The target is bacterial ureidoglycolate hydrolase.

Target sequence: MIKIKLLNKKEFEKYGTIIEPQDKNKIFDVICKEEEKVGWRIGYLVMSPQEVSTIEAHPNSQETFEPVKGTSVIIVAEPHKPQNIEAFLLDKPVCLKKGVWHGILVLSETAEIKITENFEVESIYYNLEKPLNIYIGILER

Starting binder sequence: KKFLKISFGNYDFVIDSEFFDPDDEESLEVLAAIFARLLGIEDEREKKKLKKVIKKAFKERRKR

Predicted structure:
Amino acid sequence: MIKIKLLNKKEFEKYGTIIEPQDKNKIFDVICKEEEKVGWRIGYLVMSPQEVSTIEAHPNSQETFEPVKGTSVIIVAEPHKPQNIEAFLLDKPVCLKKGVWHGILVLSETAEIKITENFEVESIYYNLEKPLNIYIGILER
Amino acid sequence: KKFLKISFGNYDFVIDSEFFDPDDEESLEVLAAIFARLLGIEDEREKKKLKKVIKKAFKERRKR
């Protein structure tokens, strides 16, 4: 059973960083950075609910996921253990470490996520033995 | 597998319970957060009501 968890530093730190204030005495704090002299790009992801049968990882680049609209879950796994998936409610922006397996499950009609990453990104893929699909139906009376 | 129906206000929710452990307080908090976001609820008192409704729904399912 893959339980959906709240984002928290202890359980998420092996996958990346939660983008939020870490020092209450700073009005500006660098939470994640790329020290390699690379270009960057900002993508905008619009997704509807769909089955996740394949997860991806970027061995040479980090990737941020900033939820903008809707409700989604990020699934993640360590680079060497793609079958060991954990799930987190994506209610805060996060920055994934290089090589972390990831995928998105959408719970609302649509979800919108802003993504910052290297200008050039290498992707590798892993096919799940069992596709993941979470169902939440809402009926207004 | 098993679906849980949860009613709150004028809304009915149907969820797949495989991603939530009813005996885990965090799972109740996650569900409440999900429903609050889906309904656009930001008020903490309303979120607490959601959590109570969810907890009650899980208890009633276990008795049946």

All structures and binding outcomes here are computational predictions, and none has been measured.

## Step 1: N10Q

The binder mutation N10Q leaves the modelled interface essentially unchanged. N10 sits in a loop and forms a main-chain hydrogen bond with the backbone of target R141. The longer glutamine keeps that bond and also reaches target E140, resting against it and hydrogen bonding to it. Polar groups give up bonds to water when they pair, which may be why this earns nothing. The starting design remains the baseline.

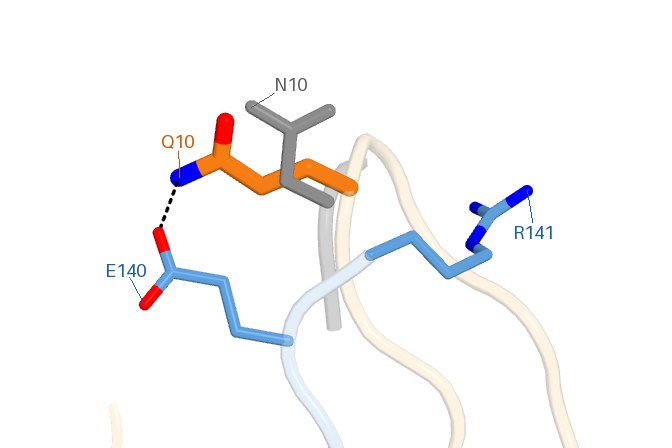
N10Q beside target E140 and R141, with the old side chain in gray, the new one in orange and target residues in blue. Throughout, dashed lines are the polar contacts of just the one model drawn; the description keeps to bonds found in a majority of the models.

## Step 2: V30W

V30W is predicted to destabilize the complex severely. V30 lies on the binder's first helix, against target I4, K5 and L6. With tryptophan there, the binder cannot be placed reliably, so there are no new contacts to interpret. The likely problem is that an indole ring is too large for a space that suits valine. The baseline keeps V30.

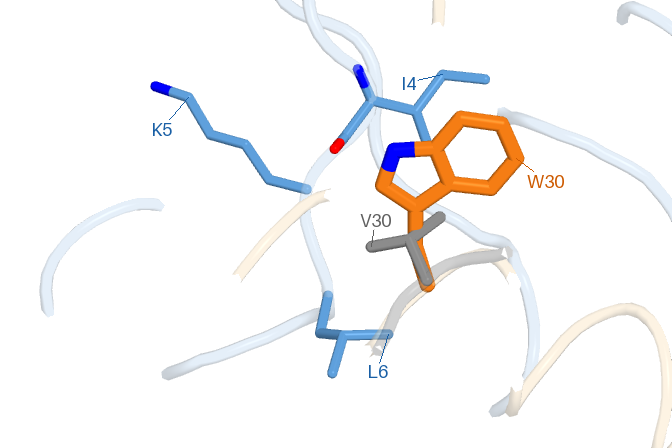
V30W shown with target I4, K5 and L6.

## Step 3: L38V

With L38V, the modelled interface deteriorates. From the same helix, leucine reaches target S108 and I138, whereas the shorter valine reaches only I138. The neighbouring binder residue R37 also loses touch with target T71. Reduced reach is a plausible cause, and valine's β-branching generally suits helices less well. L38 stays.

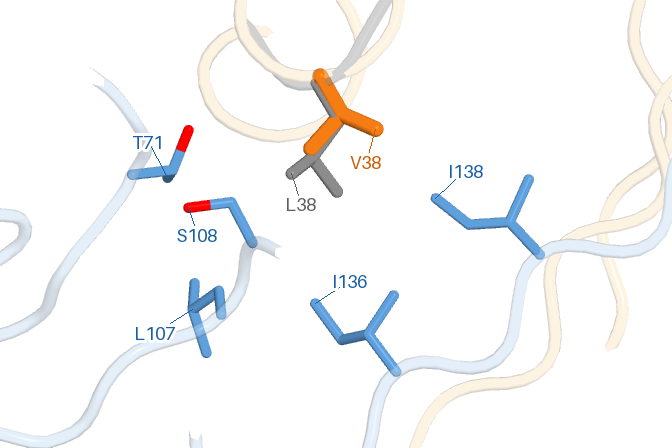
L38V among target T71, L107, S108, I136 and I138.

## Step 4: F3Y + Y11G + F20M

The modelled interface deteriorates sharply under F3Y + Y11G + F20M. Y11, on the binder's second strand, lies against target I138 and E140, and glycine gives up both. Nearby, binder G9 and N10 lose their backbone hydrogen bonds to target R141, as though the added flexibility loosens that end of the strand.

In the loop after the strand, M20 keeps the phenylalanine's contact with target I4 but not with I134. Binder Y3 settles against target Y135, and binder D12 and V14 gain contact with target L139. Y11G is a reasonable suspect, but the mutations are not separated here, and all are dropped.

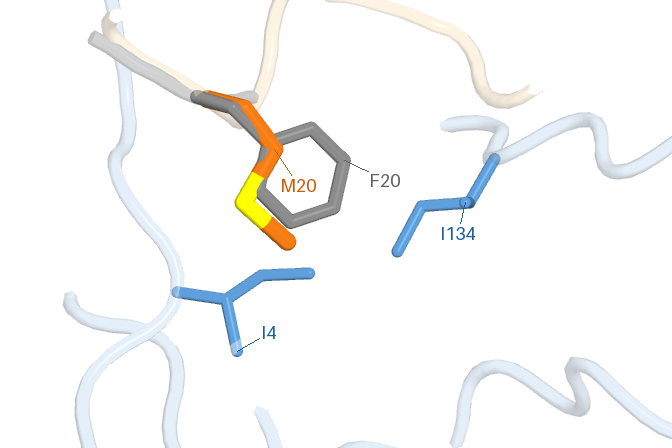
F20M next to target I4 and I134.

## Step 5: Y11K + D21W + R37L

Y11K + D21W + R37L is predicted to destabilize the complex. K11 preserves the contacts with target I138 and E140, but W21 fails to hold target M1 and K3 as the loop aspartate does. On the helix, L37 keeps target T71 and finds L89, at the cost of arginine's contact with D91 and its hydrogen bond to the G70 backbone.

Binder F19 and E26 also lose their hydrogen bonds to the backbone of target I4 and L6. A looser hold on the target's N-terminal segment may outweigh the new contacts made by binder F35 and L38. The baseline is unchanged.

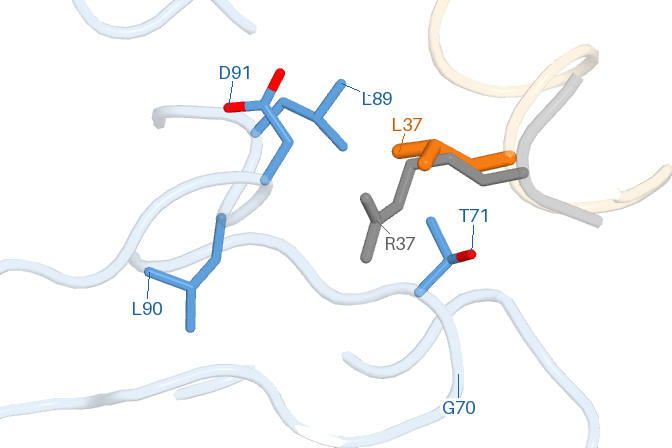
R37L with target G70, T71, L89, L90 and D91.

## Step 6: F19W

With F19W, the modelled interface improves. This loop phenylalanine already touches target I2, I4, N133 and I134, and its backbone pairs with that of I4. Tryptophan retains all of this and extends to target A87, L105 and L132. It also hydrogen bonds to the backbone of target N133, which a phenyl ring cannot do.

The indole appears to fill a hydrophobic recess more completely while finding a partner for its NH. Elsewhere, binder F35 gains target I136, while binder F20 and R37 let go of target I134 and T71, respectively. F19W is carried forward as the new baseline.

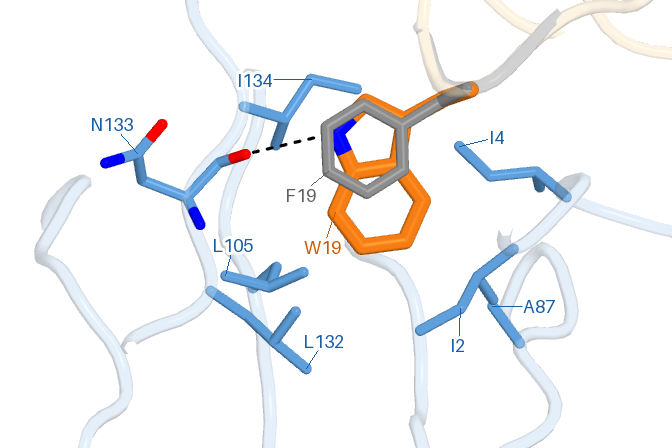
F19W amid target I2, I4, A87, L105, L132, N133 and I134.

## Step 7: F3Y

F3Y on its own makes no appreciable difference to the modelled interface. In this baseline, F3 on the binder's first strand already leans on target Y135. Tyrosine does the same, and its hydroxyl finds no new partner. This suggests that F3Y is not the main problem in step 4, although the background differs. F3 is retained.

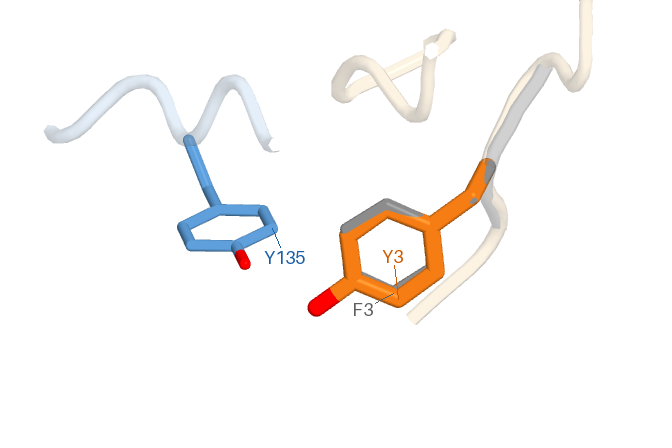
F3Y alongside target Y135.

## Step 8: E26A

E26A is predicted neither to stabilize nor to destabilize the complex. The helix glutamate touches target K5 and hydrogen bonds to the L6 backbone, but it also sits near the negative charge of target E11. Alanine removes the contacts and the repulsion together, while binder I15 and V30 pick up target I134 and L89. These effects may roughly cancel, and the baseline keeps E26.

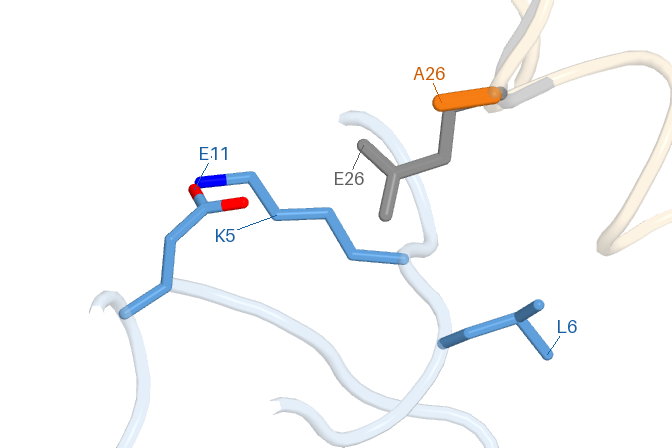
E26A near target K5, L6 and E11.

## Step 9: N10P

The modelled interface holds steady with N10P. Proline preserves the main-chain hydrogen bond to target R141, presumably through its carbonyl, since it has no backbone NH. Taken with N10Q, this suggests that binder position 10 contributes mostly through its backbone. The mutation is not adopted.

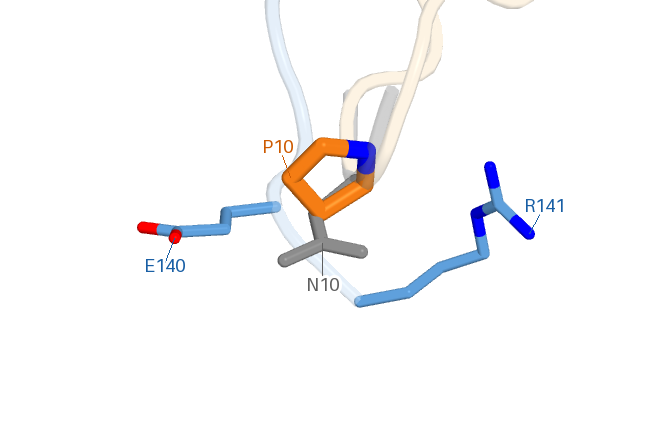
N10P beside target E140 and R141.

## Step 10: G9Q + Y11H + R37T

Combining G9Q + Y11H + R37T makes the modelled interface deteriorate. Q9 loses the backbone hydrogen bond that glycine makes to target R141, perhaps because the loop needs a conformation that glycine adopts more easily. H11 still meets target E140 and adds I138.

The short T37 only grazes target G70 and T71, giving up arginine's hydrogen bond to G70 and its contact with the acidic D91. Either position 9 or position 37 could account for the result, and none of these mutations is kept.

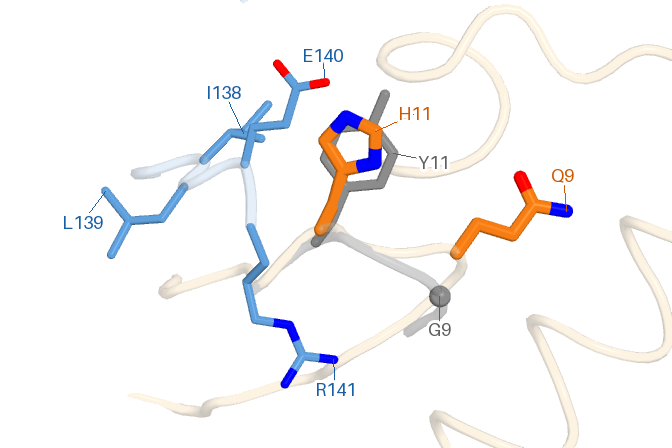
Y11H and G9Q with target I138, L139, E140 and R141.

## Step 11: N10H + W19D + R37H

N10H + W19D + R37H is predicted to destabilize the complex greatly. H10 keeps the backbone bond to target R141, and H37 trades a hydrogen bond with target G70 for one with T71. The largest change in contacts is at position 19, where aspartate abandons the recess that tryptophan fills and merely brushes target M1 and I134.

Binder D16 also loses its backbone pairing with target Y135, and binder F20 and D21 come away from target I4 and K3. Putting a small charged group in place of a hydrophobic anchor is probably the main cost, though it is not tested alone. The baseline stands.

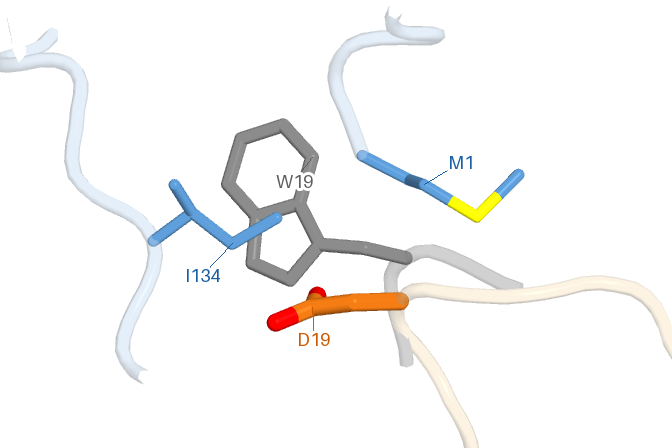
W19D with target M1 and I134, the old binder overlaid on the new pose.

## Step 12: E18Y

After E18Y, the modelled interface is about as good as before. The loop glutamate hardly engages target M1 and I2, while tyrosine lies against both. Target K3 changes partners, leaving binder D21 for contact with D24 and a salt bridge with E26. Covering the very end of the target chain, which may be mobile, seems to be worth little. E18 stays.

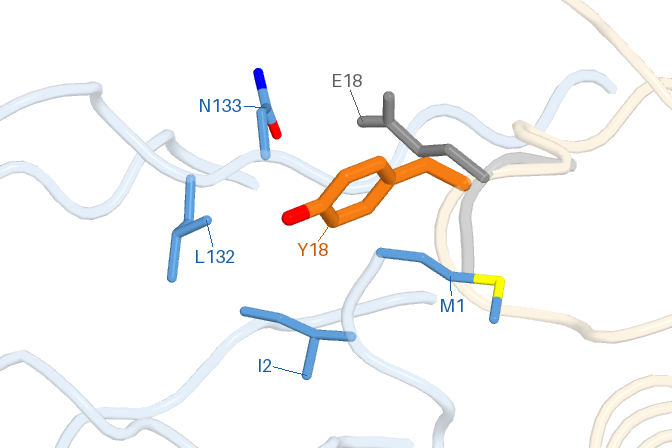
E18Y near target M1, I2, L132 and N133.

## Step 13: F20W

F20W is predicted to destabilize the complex. Phenylalanine rests on target I4, but tryptophan loses that contact and only skims M1. The same substitution helps at the adjacent position 19, so extra aromatic surface apparently pays only where the target has a space of matching shape. The baseline keeps F20.

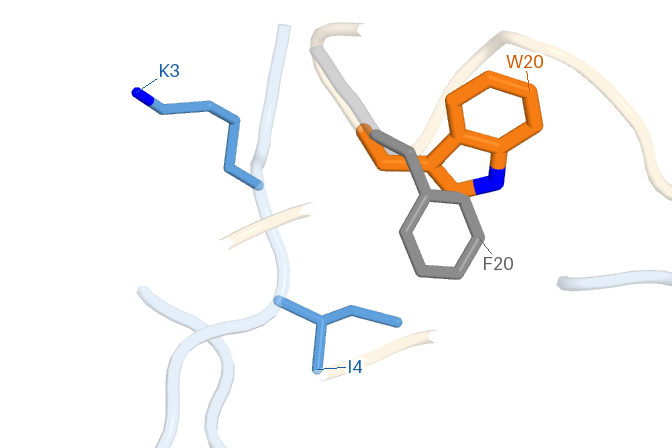
F20W shown with target K3 and I4.

## Step 14: I15V + E29P + L38R

Under I15V + E29P + L38R, the modelled interface deteriorates badly. Shortening I15 on the second strand leaves only a glancing contact with target I136. Position 29 makes little contact with target L6 either way, but proline can distort a helix, which would fit binder E26 losing target K5 and L6 and binder F35 losing I136.

R38 keeps target S108 and I138, adds T71 and hydrogen bonds to the L107 backbone, yet it too leaves I136. Although binder F20 moves onto I136, poorer coverage of this hydrophobic residue may contribute. The causes cannot be separated, and the set is discarded.

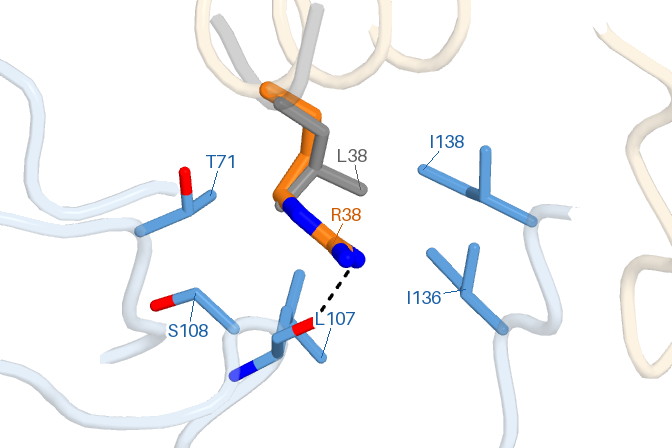
L38R among target T71, L107, S108, I136 and I138.

## Step 15: V14S + D16S + P22T

V14S + D16S + P22T is predicted to stabilize the complex. Positions 14 and 16 on the binder's second strand pair with the backbone of target G137 and Y135, and both serines preserve this. S16 stays against target I134 and replaces aspartate's packing against Y135 with an additional hydrogen bond to that residue's backbone. Between the serines, binder I15 gains target I134.

Loop position 22 has no lasting target contact as proline or threonine. A small hydroxyl reinforcing the strand pairing is a plausible explanation, but the credit belongs to the group. All three mutations join F19W in the baseline.

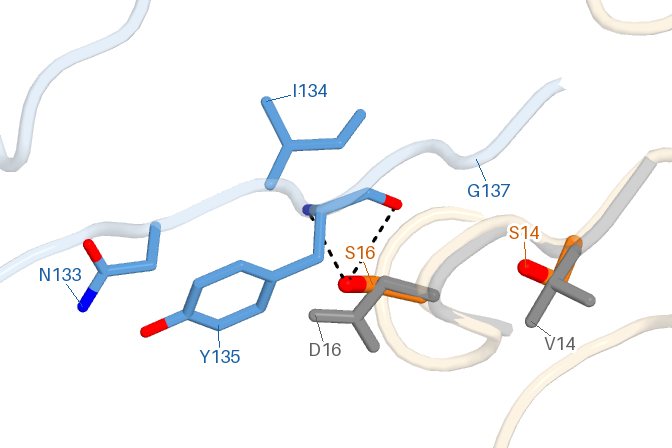
D16S and V14S along target N133, I134, Y135 and G137.

## Step 16: I15T + F20Y + D21G

The modelled interface deteriorates drastically with I15T + F20Y + D21G. In the baseline, I15 covers target I134 and I136, F20 meets target I4, and D21 touches target M1. The variant has no dependable bound arrangement, so any explanation is tentative. It adds hydroxyls at two hydrophobic positions and makes the loop near binder W19 more flexible, which together could undermine the anchor. The baseline is retained.

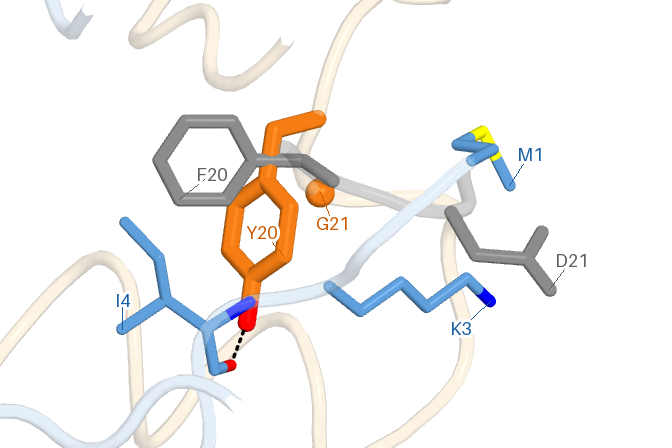
F20Y and D21G with target M1, K3 and I4.

## Step 17: S7D

S7D leaves the predicted stability of the complex about the same. Serine on the binder's first strand has no persistent target contact, while aspartate forms a salt bridge with target R141. That arginine already pairs with binder D12, so another acid may add little, and binder F35 also loses target I136. The mutation is not carried forward.

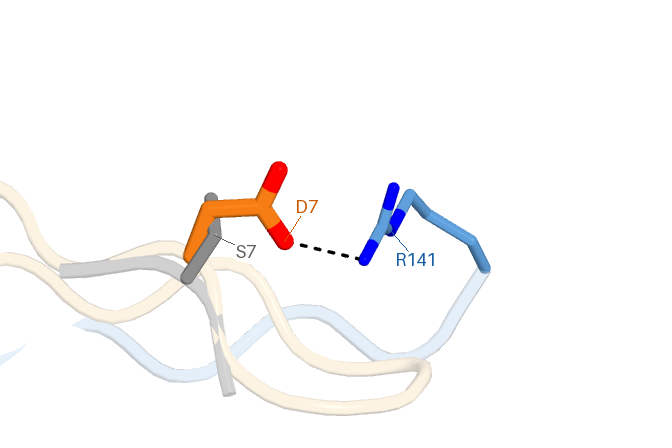
S7D next to target R141.

## The resulting design

The best design is the one from step 15, carrying V14S + D16S + F19W + P22T. Its modelled interface improves greatly on the starting one and is predicted with confidence.

Final binder sequence: KKFLKISFGNYDFSISSEWFDTDDEESLEVLAAIFARLLGIEDEREKKKLKKVIKKAFKERRKR

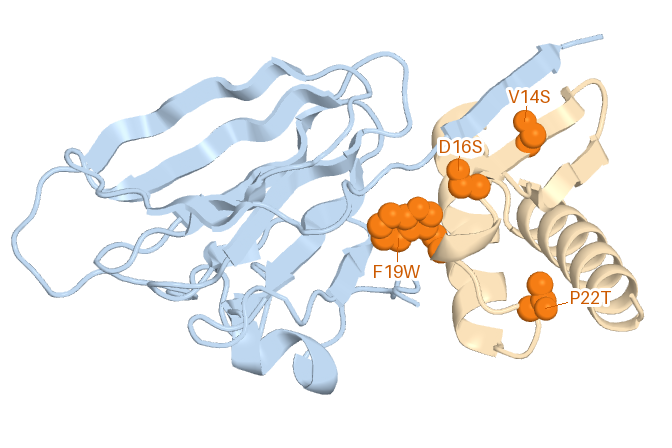
The whole final complex, with the target in pale blue, the binder in pale orange and side chains that differ from the start as orange spheres.

## What this target wants

The predictions favor a large aromatic anchor at binder position 19. Tryptophan there reaches a hydrophobic site that includes target I2, I4, A87, L105, L132 and I134, and hydrogen bonds to the N133 backbone. It is the only mutation that helps when made alone.

They also favor a binder strand whose positions 12, 14 and 16 pair with the backbone of target L139, G137 and Y135. Serines suit 14 and 16, at least together with T22, and D12 supplies a counter-charge for target R141. Around this, the models prefer hydrophobic side chains of the appropriate size: phenylalanine over tryptophan at 20, valine over tryptophan at 30, and leucine over valine at 38. Binder F13 and I34 add hydrophobic contact but are never varied. Binder G9, Y11, I15, D21 and R37 look worth keeping, though that evidence comes only from combined mutations.

The predictions argue against a small charged residue at 19 and, less directly, against glycine in the pairing strand, proline within the helix, and polar groups at the hydrophobic contacts. The changes tried singly at binder positions 3, 7, 10, 18 and 26 are tolerated, but extra peripheral contacts there bring no clear predicted gain in binding.